The target is a bacterial MaoC family dehydratase, or possibly one domain of it. Its binding site combines an exposed strand edge with a neighboring patch of helices and loops.

Target sequence: MAAPDSFEFPIERGKVHEFALAVTDDNPVFHDESSARAKGFASVPAPPTFAMCASFFQPPGSQAIPEGLDMRYVLHGEQEFIYHRPVVAGDRLYGASKAEPSFAKEGRRGGTMTFYPIATEYRDAAGELVLTVRTVTIVTSGTVQE

The starting design is a 68-residue minibinder with three helices and one strand: NFLKFLILFHAGAVLEYAEERAKTGSGAPRYKVKNLSEIEKMAKSMSEEEVKKLAKELLKEAYDILDQ

Predicted starting complex, target first:
């Protein structure tokens, strides 16, 4: 049996508050539970982008792309969010990442760009799928020429 | 740097979320933010003040949509 690669992602009100401050989002729902409840949320909601930050804090080697890459040649391609239900403070999610097949394309200035799609599924304690985040990372073959 | 990128990425994603939700109602939305490397280049070419000003404008538009 393969070892599980899942990681815990607790949605904490304080972390949501700090994230919203960092990205300069002053919407009261992220900073005050009463404001969130007045807007119909069960608690302080996680911003749509909040799960991106959890992905960046995963342990090294948990990513489905090669390790040891020179970050000068790594680009963010796209990110896709699929919400199956709202995420609020107090939720405890369990993320698991799976690589989708990589593919290559010829760059506009020559060279090869390799695309590494990664899907991270976040489930609750009951195993129900809550959120899927798909991220495409692009690795270039070398320095971009002008 | 990364913080300027994150500020713009978040604001743009919230706006796209707002537009998608308005189009599809209260269902579980699916949306995609493309061209992240171009957003990163734009953030690097802007001052922090310019980034924050743009992000505030995008967020205002998003929240105006979401409040409808």
């Amino acid at each position: 049996m393969a070892a599980p690669d899942s990681f815990e992602f607790p949605i904490e009100r304080g972390k949501v508050h700090e994230f919203a401050l960092a990205v300069t989002d002053d919407n009261p729902v992220f900073h005050d539970e009463s404001s969130a409840r007045a807007k119909g949320f069960a608690s302080v909601p996680a911003p749509p982008t909040f799960a991106m930050c959890a992905s960046f804090f995963q342990p090294p080697g948990s990513q489905a792309i090669p390790e040891g890459l020179d970050m000068r040649y790594v680009l963010h391609g796209e990110q896709e969010f699929i919400y199956h239900r709202p995420v609020v403070a107090g939720d405890r999610l369990y993320g698991a990442s799976k690589a989708e097949p990589s593919f290559a394309k010829e760059g506009r200035r020559g060279g090869t760009m390799t695309f590494y799609p990664i899907a991270t599924e976040y489930r609750d304690a009951a195993g129900e799928l809550v959120l899927t985040v798909r991220t495409v990372t692009i690795v270039t073959s070398g320095t971009v020429q002008e | 740097n990364f913080l300027k990128f994150l500020i713009l990425f978040h604001a743009g994603a919230v706006l796209e979320y707002a537009e998608e939700r308005a189009k599809t109602g209260s269902g579980a939305p699916r949306y995609k933010v493309k061209n992240l490397s171009e957003i990163e280049k734009m953030a690097k070419s802007m001052s922090e003040e310019e980034v924050k000003k743009l992000a505030k404008e995008l967020l205002k538009e998003a929240y105006d949509i979401l409040d409808q």

All structures and binding outcomes here are computed predictions, with no measurements behind them. Each mutant is made from the running best, initially the starting design, and compared with it.

Problem. Phe5, in the binder's first helix, rests against target Met52. What does F5M do?

Solution. Predicted affinity is about unchanged. Met5 contacts target Phe56 instead, while binder Leu6 reaches Met52, so the nonpolar contacts may simply be redistributed. Phe5 stays.

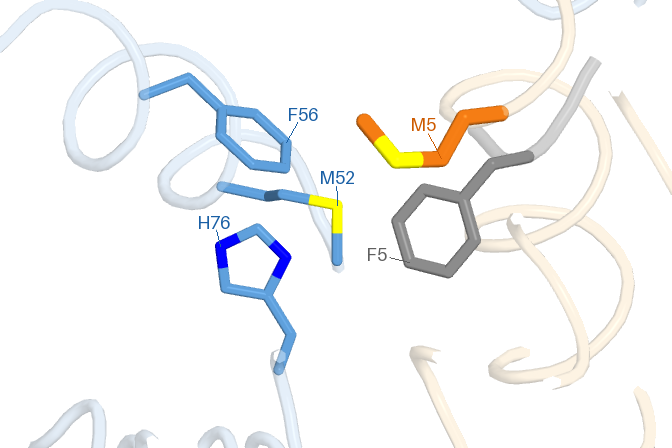
F5M beside target Met52, Phe56 and His76, with the old side chain gray, the new one orange and target residues blue. Here and below, any dashes link polar atoms that lie close in one sampled model; the discussion ignores those that don't recur across predictions.

Problem. Leu59, in the binder's third helix, lies against target Asp25. How does L59V fare?

Solution. It is predicted to impair binding and is dropped. Val59 only grazes Asp25, suggesting that leucine's length helps cover this loop. Valine is also generally less suited to helices.

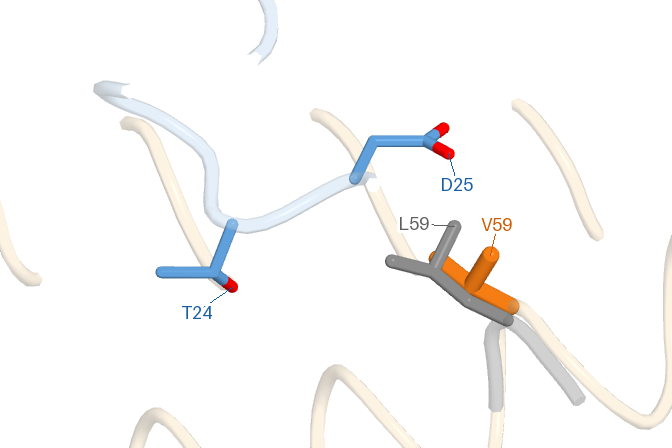
L59V with target Thr24 and Asp25.

Problem. Binder Ala55, in the same helix, just brushes target Thr24. What follows from A55I?

Solution. The mutant comes out behind in the prediction. Ile55 makes only marginal contact with target Val23 and Thr24, so its branched bulk may be awkward to accommodate while offering little in return.

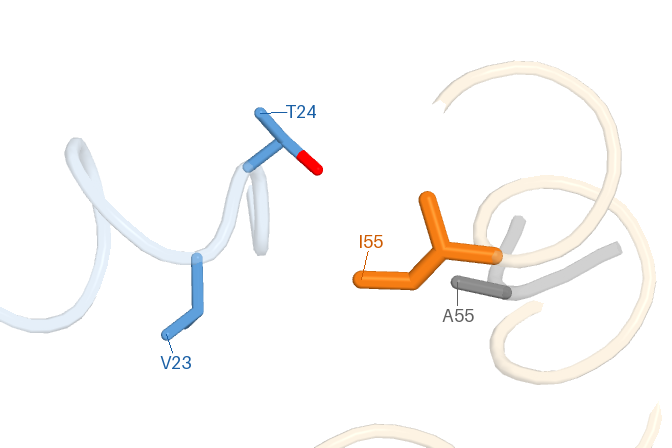
A55I with target Val23 and Thr24.

Problem. His10, in the binder's first helix, touches target Val23 and Asp25 and hydrogen-bonds to Asp25 and Thr49. What is the effect of H10F?

Solution. Predicted affinity decreases sharply. Phe10 contacts target Phe19, Val23, Asp25, Pro47 and Pro48, but both hydrogen bonds disappear. The wider packing probably cannot pay for covering polar groups without giving them a partner.

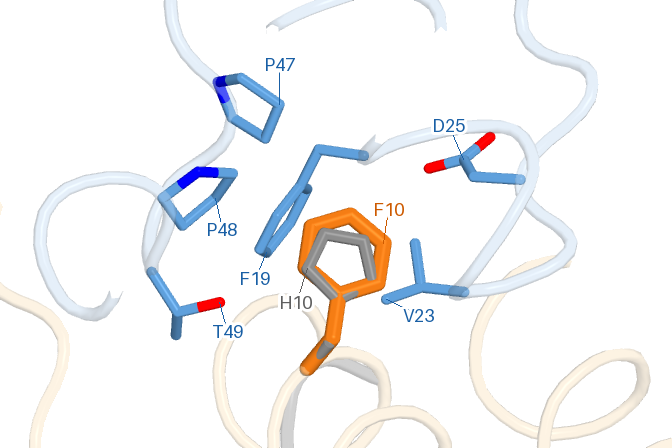
H10F among target Phe19, Val23, Asp25, Pro47, Pro48 and Thr49.

Problem. Lys56, in the binder's third helix, forms a salt bridge with target Asp26 and a hydrogen bond to the Thr24 backbone. How does K56H compare?

Solution. The calculation rates the two about equally, and Lys56 stays. His56 has no persistent target contact, which suggests that the lysine's bonds add little, perhaps because water competes for them.

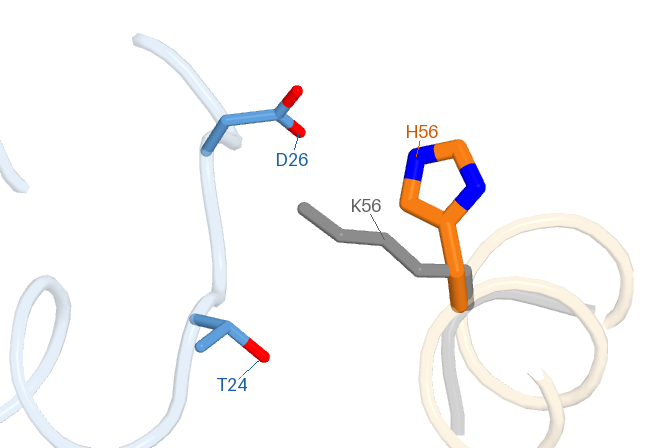
K56H with target Thr24 and Asp26.

Problem. Binder Phe9, in the first helix, contacts target Thr49, Met52 and Phe81, and binder Leu36, in the second, contacts target His76, Gly77 and Glu78. Binder His10 and Leu59 both meet target Asp25. What happens with F9V+H10K+L36M+L59F?

Solution. The mutant is strongly disfavored by the calculation. It cannot be placed reliably on the target, so its contacts are unknown. Replacing the histidine may contribute, but no single edit can be blamed.

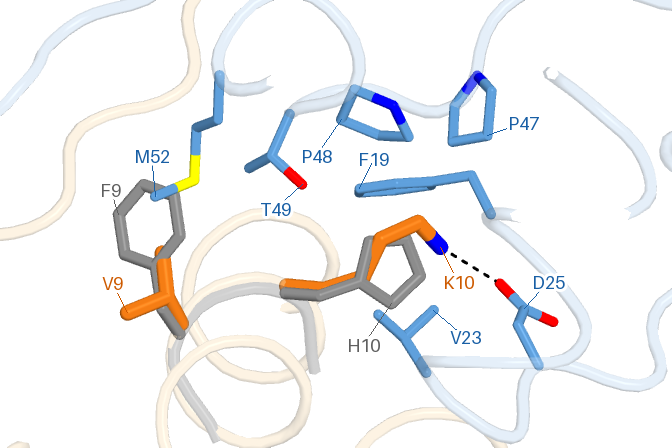
H10K+F9V near target Val23, Asp25, Thr49 and Met52.

Problem. Ala13, in the binder's first helix, scarcely reaches target Thr49. What does A13Q change?

Solution. Predicted binding holds level, and the edit is not kept. Gln13 settles against Thr49, but binder Leu36 and Ser37 lose backbone hydrogen bonds to target Gly77 and His76. The gain and losses may cancel.

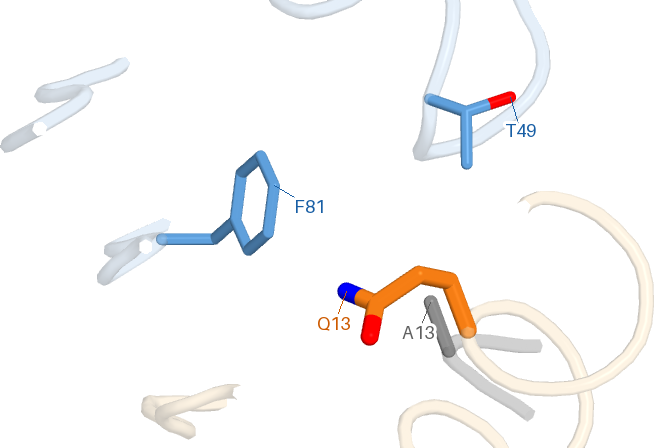
A13Q with target Thr49 and Phe81.

Problem. A55M puts a long, flexible side chain where binder Ala55 skims target Thr24. How does it fare?

Solution. It is inferior by the score, although Met55 now packs against Thr24. That contact does not explain the result. Since isoleucine also fell behind, this position seems to prefer a small residue.

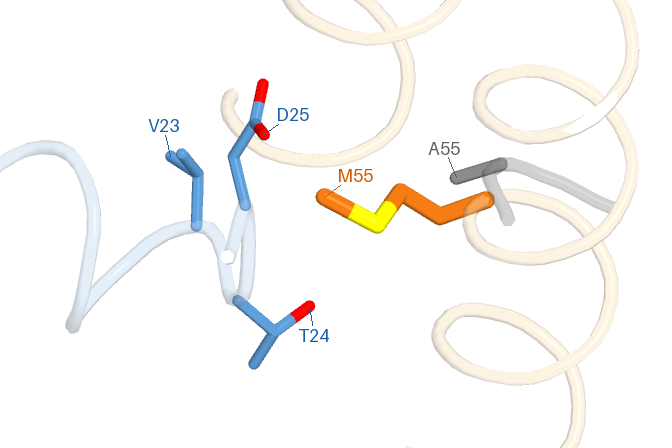
A55M with target Val23, Thr24 and Asp25.

Problem. Lys32, on the binder's strand, lies against target Glu78 and Glu80, forming a salt bridge with Glu78. What does K32R do?

Solution. The edit is predicted to improve binding, and this mutant becomes the running best. Arg32 moves the salt bridge to Glu80. Its broad, charged tip may meet this acidic stretch of strand with better geometry than lysine's amine.

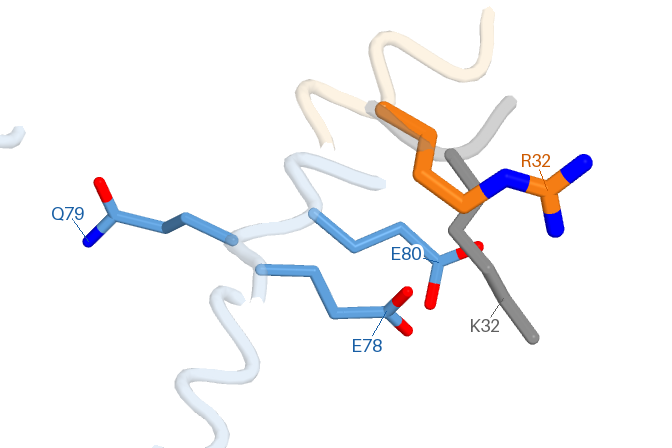
K32R with target Glu78, Gln79 and Glu80.

Problem. Glu16, in the binder's first helix, has no lasting contact with the target. What comes of E16T?

Solution. Predicted affinity stays about the same, and the edit is not adopted. Thr16 does not engage the target either, which probably explains the indifference.

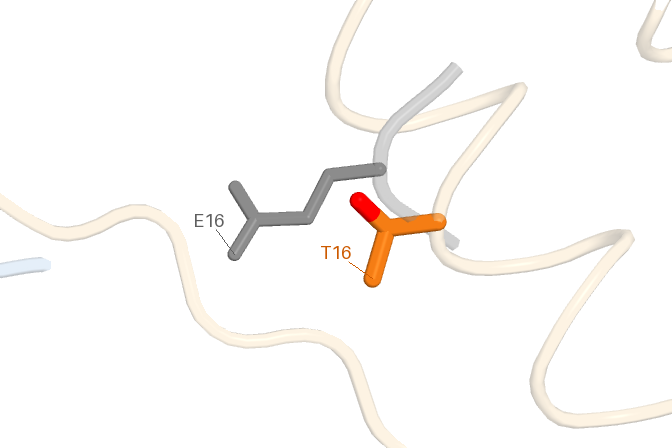
E16T, with no target residue near enough to draw.

Problem. Binder Pro29, in a loop, pairs its backbone with target Tyr83. On the strand that follows, Arg30 contacts target Ile82 and forms a salt bridge with Glu80, binder Tyr31 contacts target Pro48, Phe81 and Tyr83, and binder Lys34 grazes target Gly77 and Glu78. How does P29A+R30Y+Y31F+K34M compare?

Solution. It roughly ties in the prediction and is set aside. The backbone hydrogen bonds to Tyr83 and Phe81 survive, Tyr30 hydrogen-bonds to Glu80, Phe31 still meets Pro48 and Phe81, and Met34 remains peripheral. Pairing through the backbone probably makes this segment tolerant of new side chains.

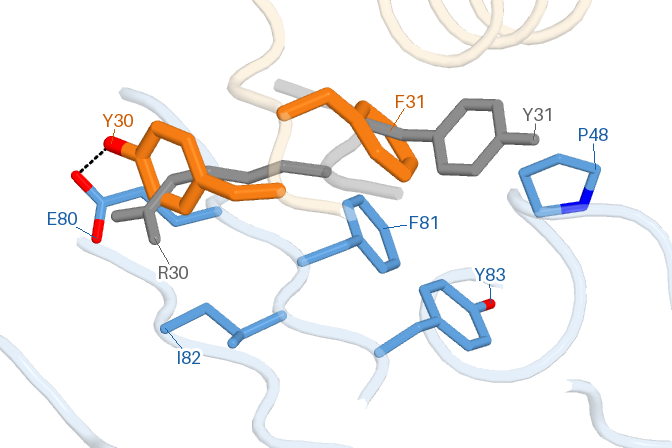
Y31F+R30Y with target Pro48, Glu80, Phe81, Ile82 and Tyr83.

Problem. Binder Phe9 sits among target Thr49, Met52, Gln79 and Phe81, and binder Tyr31 among target Pro48, Phe81 and Tyr83. The binder's loop residue Ala28 brushes Tyr83, while its second-helix Glu40 hydrogen-bonds to target His76. What does F9H+A28I+Y31L+E40M do?

Solution. Predicted affinity decreases. His9 hydrogen-bonds to Gln79 and Ile28 rests on target Tyr83 and His84, but His9 leaves Phe81, Leu31 leaves Tyr83, and Met40 lets go of His76. Binder His10 also loses its hydrogen bond to Thr49. These losses may outweigh the gains, though the edits cannot be separated.

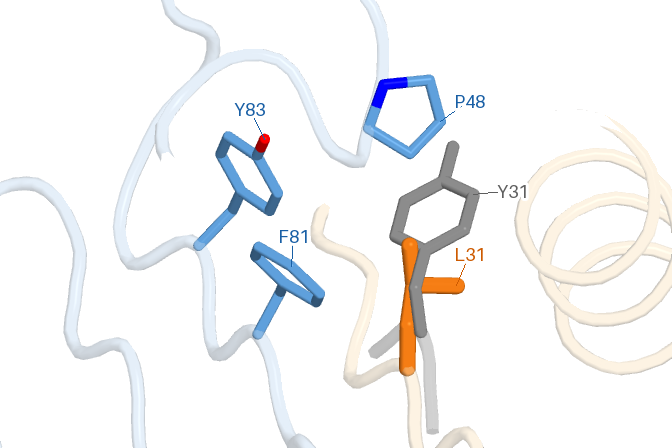
Y31L with target Pro48, Phe81 and Tyr83.

Problem. In the running best, binder Lys56 still forms its salt bridge with target Asp26. How does K56T fare?

Solution. The two are comparable by the score, so lysine remains. Thr56 gives up the bridge and merely skims target Thr24. As with histidine, the result suggests that this charge pair is dispensable.

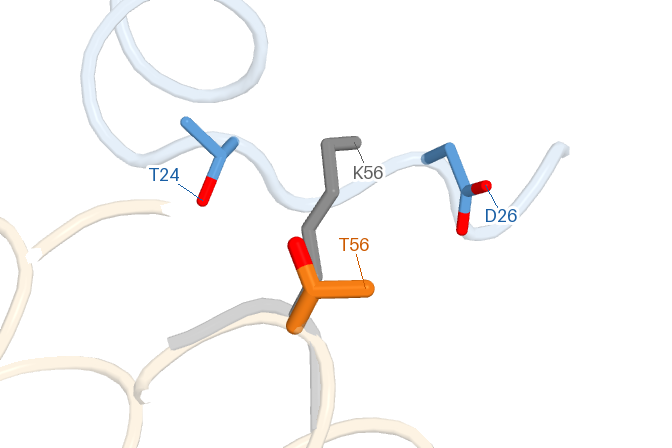
K56T with target Thr24 and Asp26.

Problem. In the binder's first helix, Leu3 and Val14 touch target Ala22 and Pro48, respectively. Binder Arg32 pairs with target Glu80, and binder Glu40 with target His76. What follows from L3I+V14P+R32I+E40R?

Solution. The combination is disfavored by the calculation. Ile3 and Arg40 hardly reach the old partners, Pro14 loses Pro48, and Ile32 touches Glu80 without a salt bridge. Proline may also distort the helix. Any of these changes could contribute.

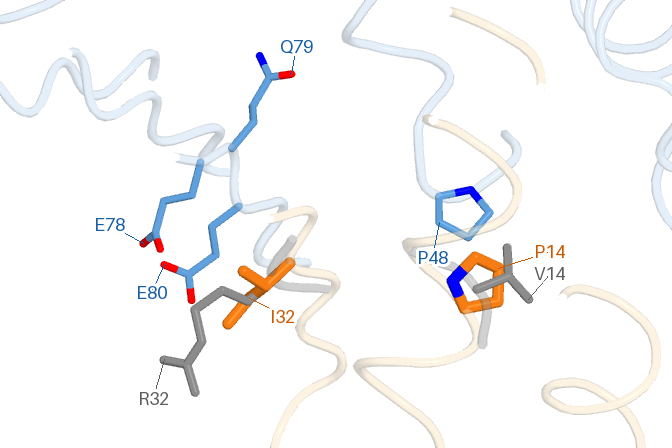
R32I+V14P with target Pro48, Glu78, Gln79 and Glu80.

Problem. Leu6, in the binder's first helix, nestles against target Phe19, Val23 and Met52. What is the effect of L6A?

Solution. The prediction is essentially level, and Leu6 stays. Ala6 retains only Met52. The contacts do not explain why giving up this nonpolar packing costs so little.

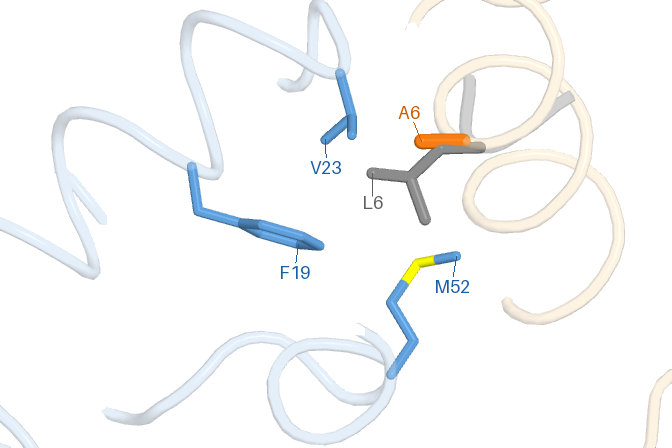
L6A with target Phe19, Val23 and Met52.

Problem. Binder Phe9 contacts target Thr49, Met52, Gln79 and Phe81, whereas the binder's terminal Asn1 and helical Glu16 and Glu38 have no regular target partners. How does N1Q+F9L+E16T+E38K compare?

Solution. It comes out ahead in the prediction, and all four edits enter the running best. Leu9 rests against Met52, and the other new residues stay clear of the target. Binder Lys34 and Leu36 gain contacts with target Glu78 and Gln79, respectively. The smaller leucine might let the strand settle closer, or shedding negative charge might suit an acidic site, but neither effect is isolated, and E16T alone changed little.

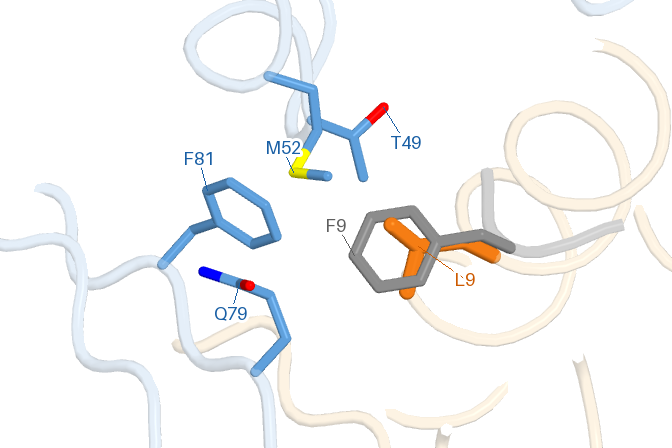
F9L with target Thr49, Met52, Gln79 and Phe81.

Problem. Binder Val14, in the first helix, now makes only light contact with target Pro48. What does V14A do?

Solution. It is predicted to impair binding severely. Ala14 loses Pro48, binder His10 packs less against target Thr49, and binder Leu36 and Ser37 lose hydrogen bonds to the backbone of target His76. Such scattered changes suggest that valine helps hold the binder in shape.

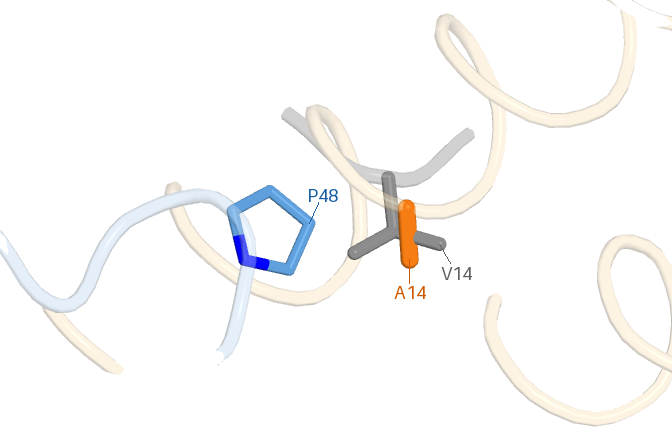
V14A with target Pro48.

Problem. Gly12, in the binder's first helix, makes no sustained target contact. How does G12F fare?

Solution. Predicted affinity increases, making this mutant the running best. Phe12 also stays off the target, so contacts offer no explanation. Replacing flexible glycine may steady the helix or improve packing within the binder.

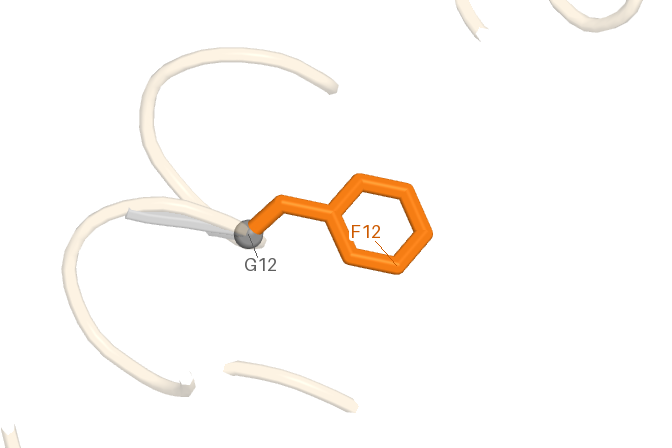
G12F, with no target residue close enough to show.

Problem. Binder His10 lies against target Val23, Asp25 and Thr49, hydrogen-bonding to the latter two. What happens with H10R?

Solution. The mutant is far inferior by the score. Arg10 forms a salt bridge with Asp25 but loses the Thr49 hydrogen bond, and binder Leu6 pulls away from target Phe19 and Val23. Together with the phenylalanine result, this suggests that the pocket needs both histidine's compact size and its hydrogen bonding.

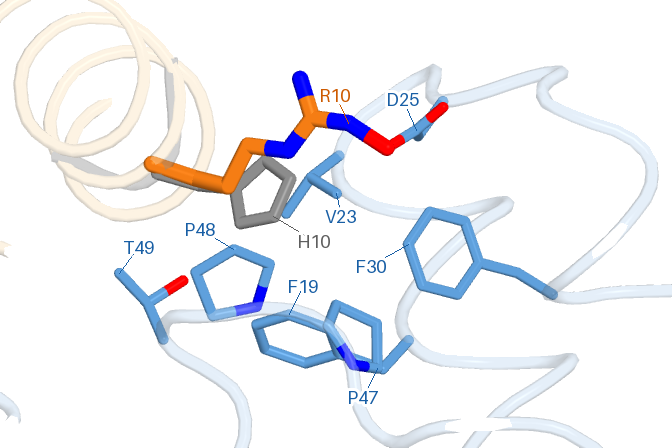
H10R among target Phe19, Val23, Asp25 and Thr49.

The best design overall carries N1Q+F9L+G12F+E16T+K32R+E38K. It comes out far ahead of the start in the prediction, and its interface is modelled with confidence.

Final sequence: QFLKFLILLHAFAVLTYAEERAKTGSGAPRYRVKNLSKIEKMAKSMSEEEVKKLAKELLKEAYDILDQ

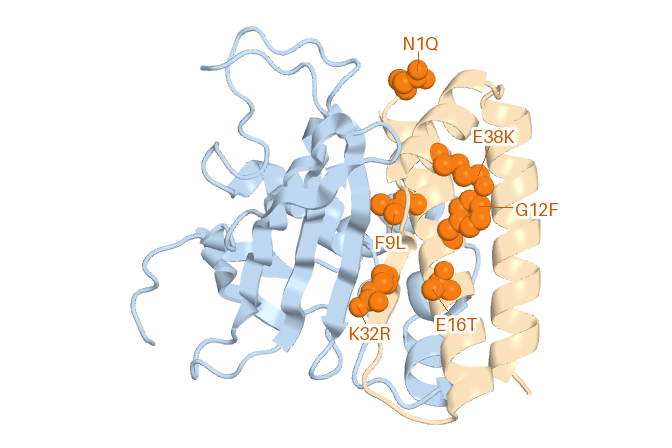
The final complex, with the target pale blue, the binder pale orange and side chains that differ from the start as orange spheres.

For this target, the predictions favor a binder whose backbone, from about position 29 to 37, pairs with the target strand between His76 and Tyr83. Along that stretch, they prefer arginine at binder position 32, facing target Glu80, and accept either tyrosine or phenylalanine at 31, against target Pro48 and Phe81. In the binder's first helix, they strongly favor His10, linking target Asp25 and Thr49, with nonpolar neighbors such as Leu9 beside target Met52. Val14 and Phe12 are favored too, probably for supporting the binder's fold, as is binder Leu59 over target Asp25.

Binder positions 5, 6, 13, 16 and 56 tolerate the edits tried. The predictions argue against replacing His10, shortening Val14 or Leu59, and adding bulk at position 55.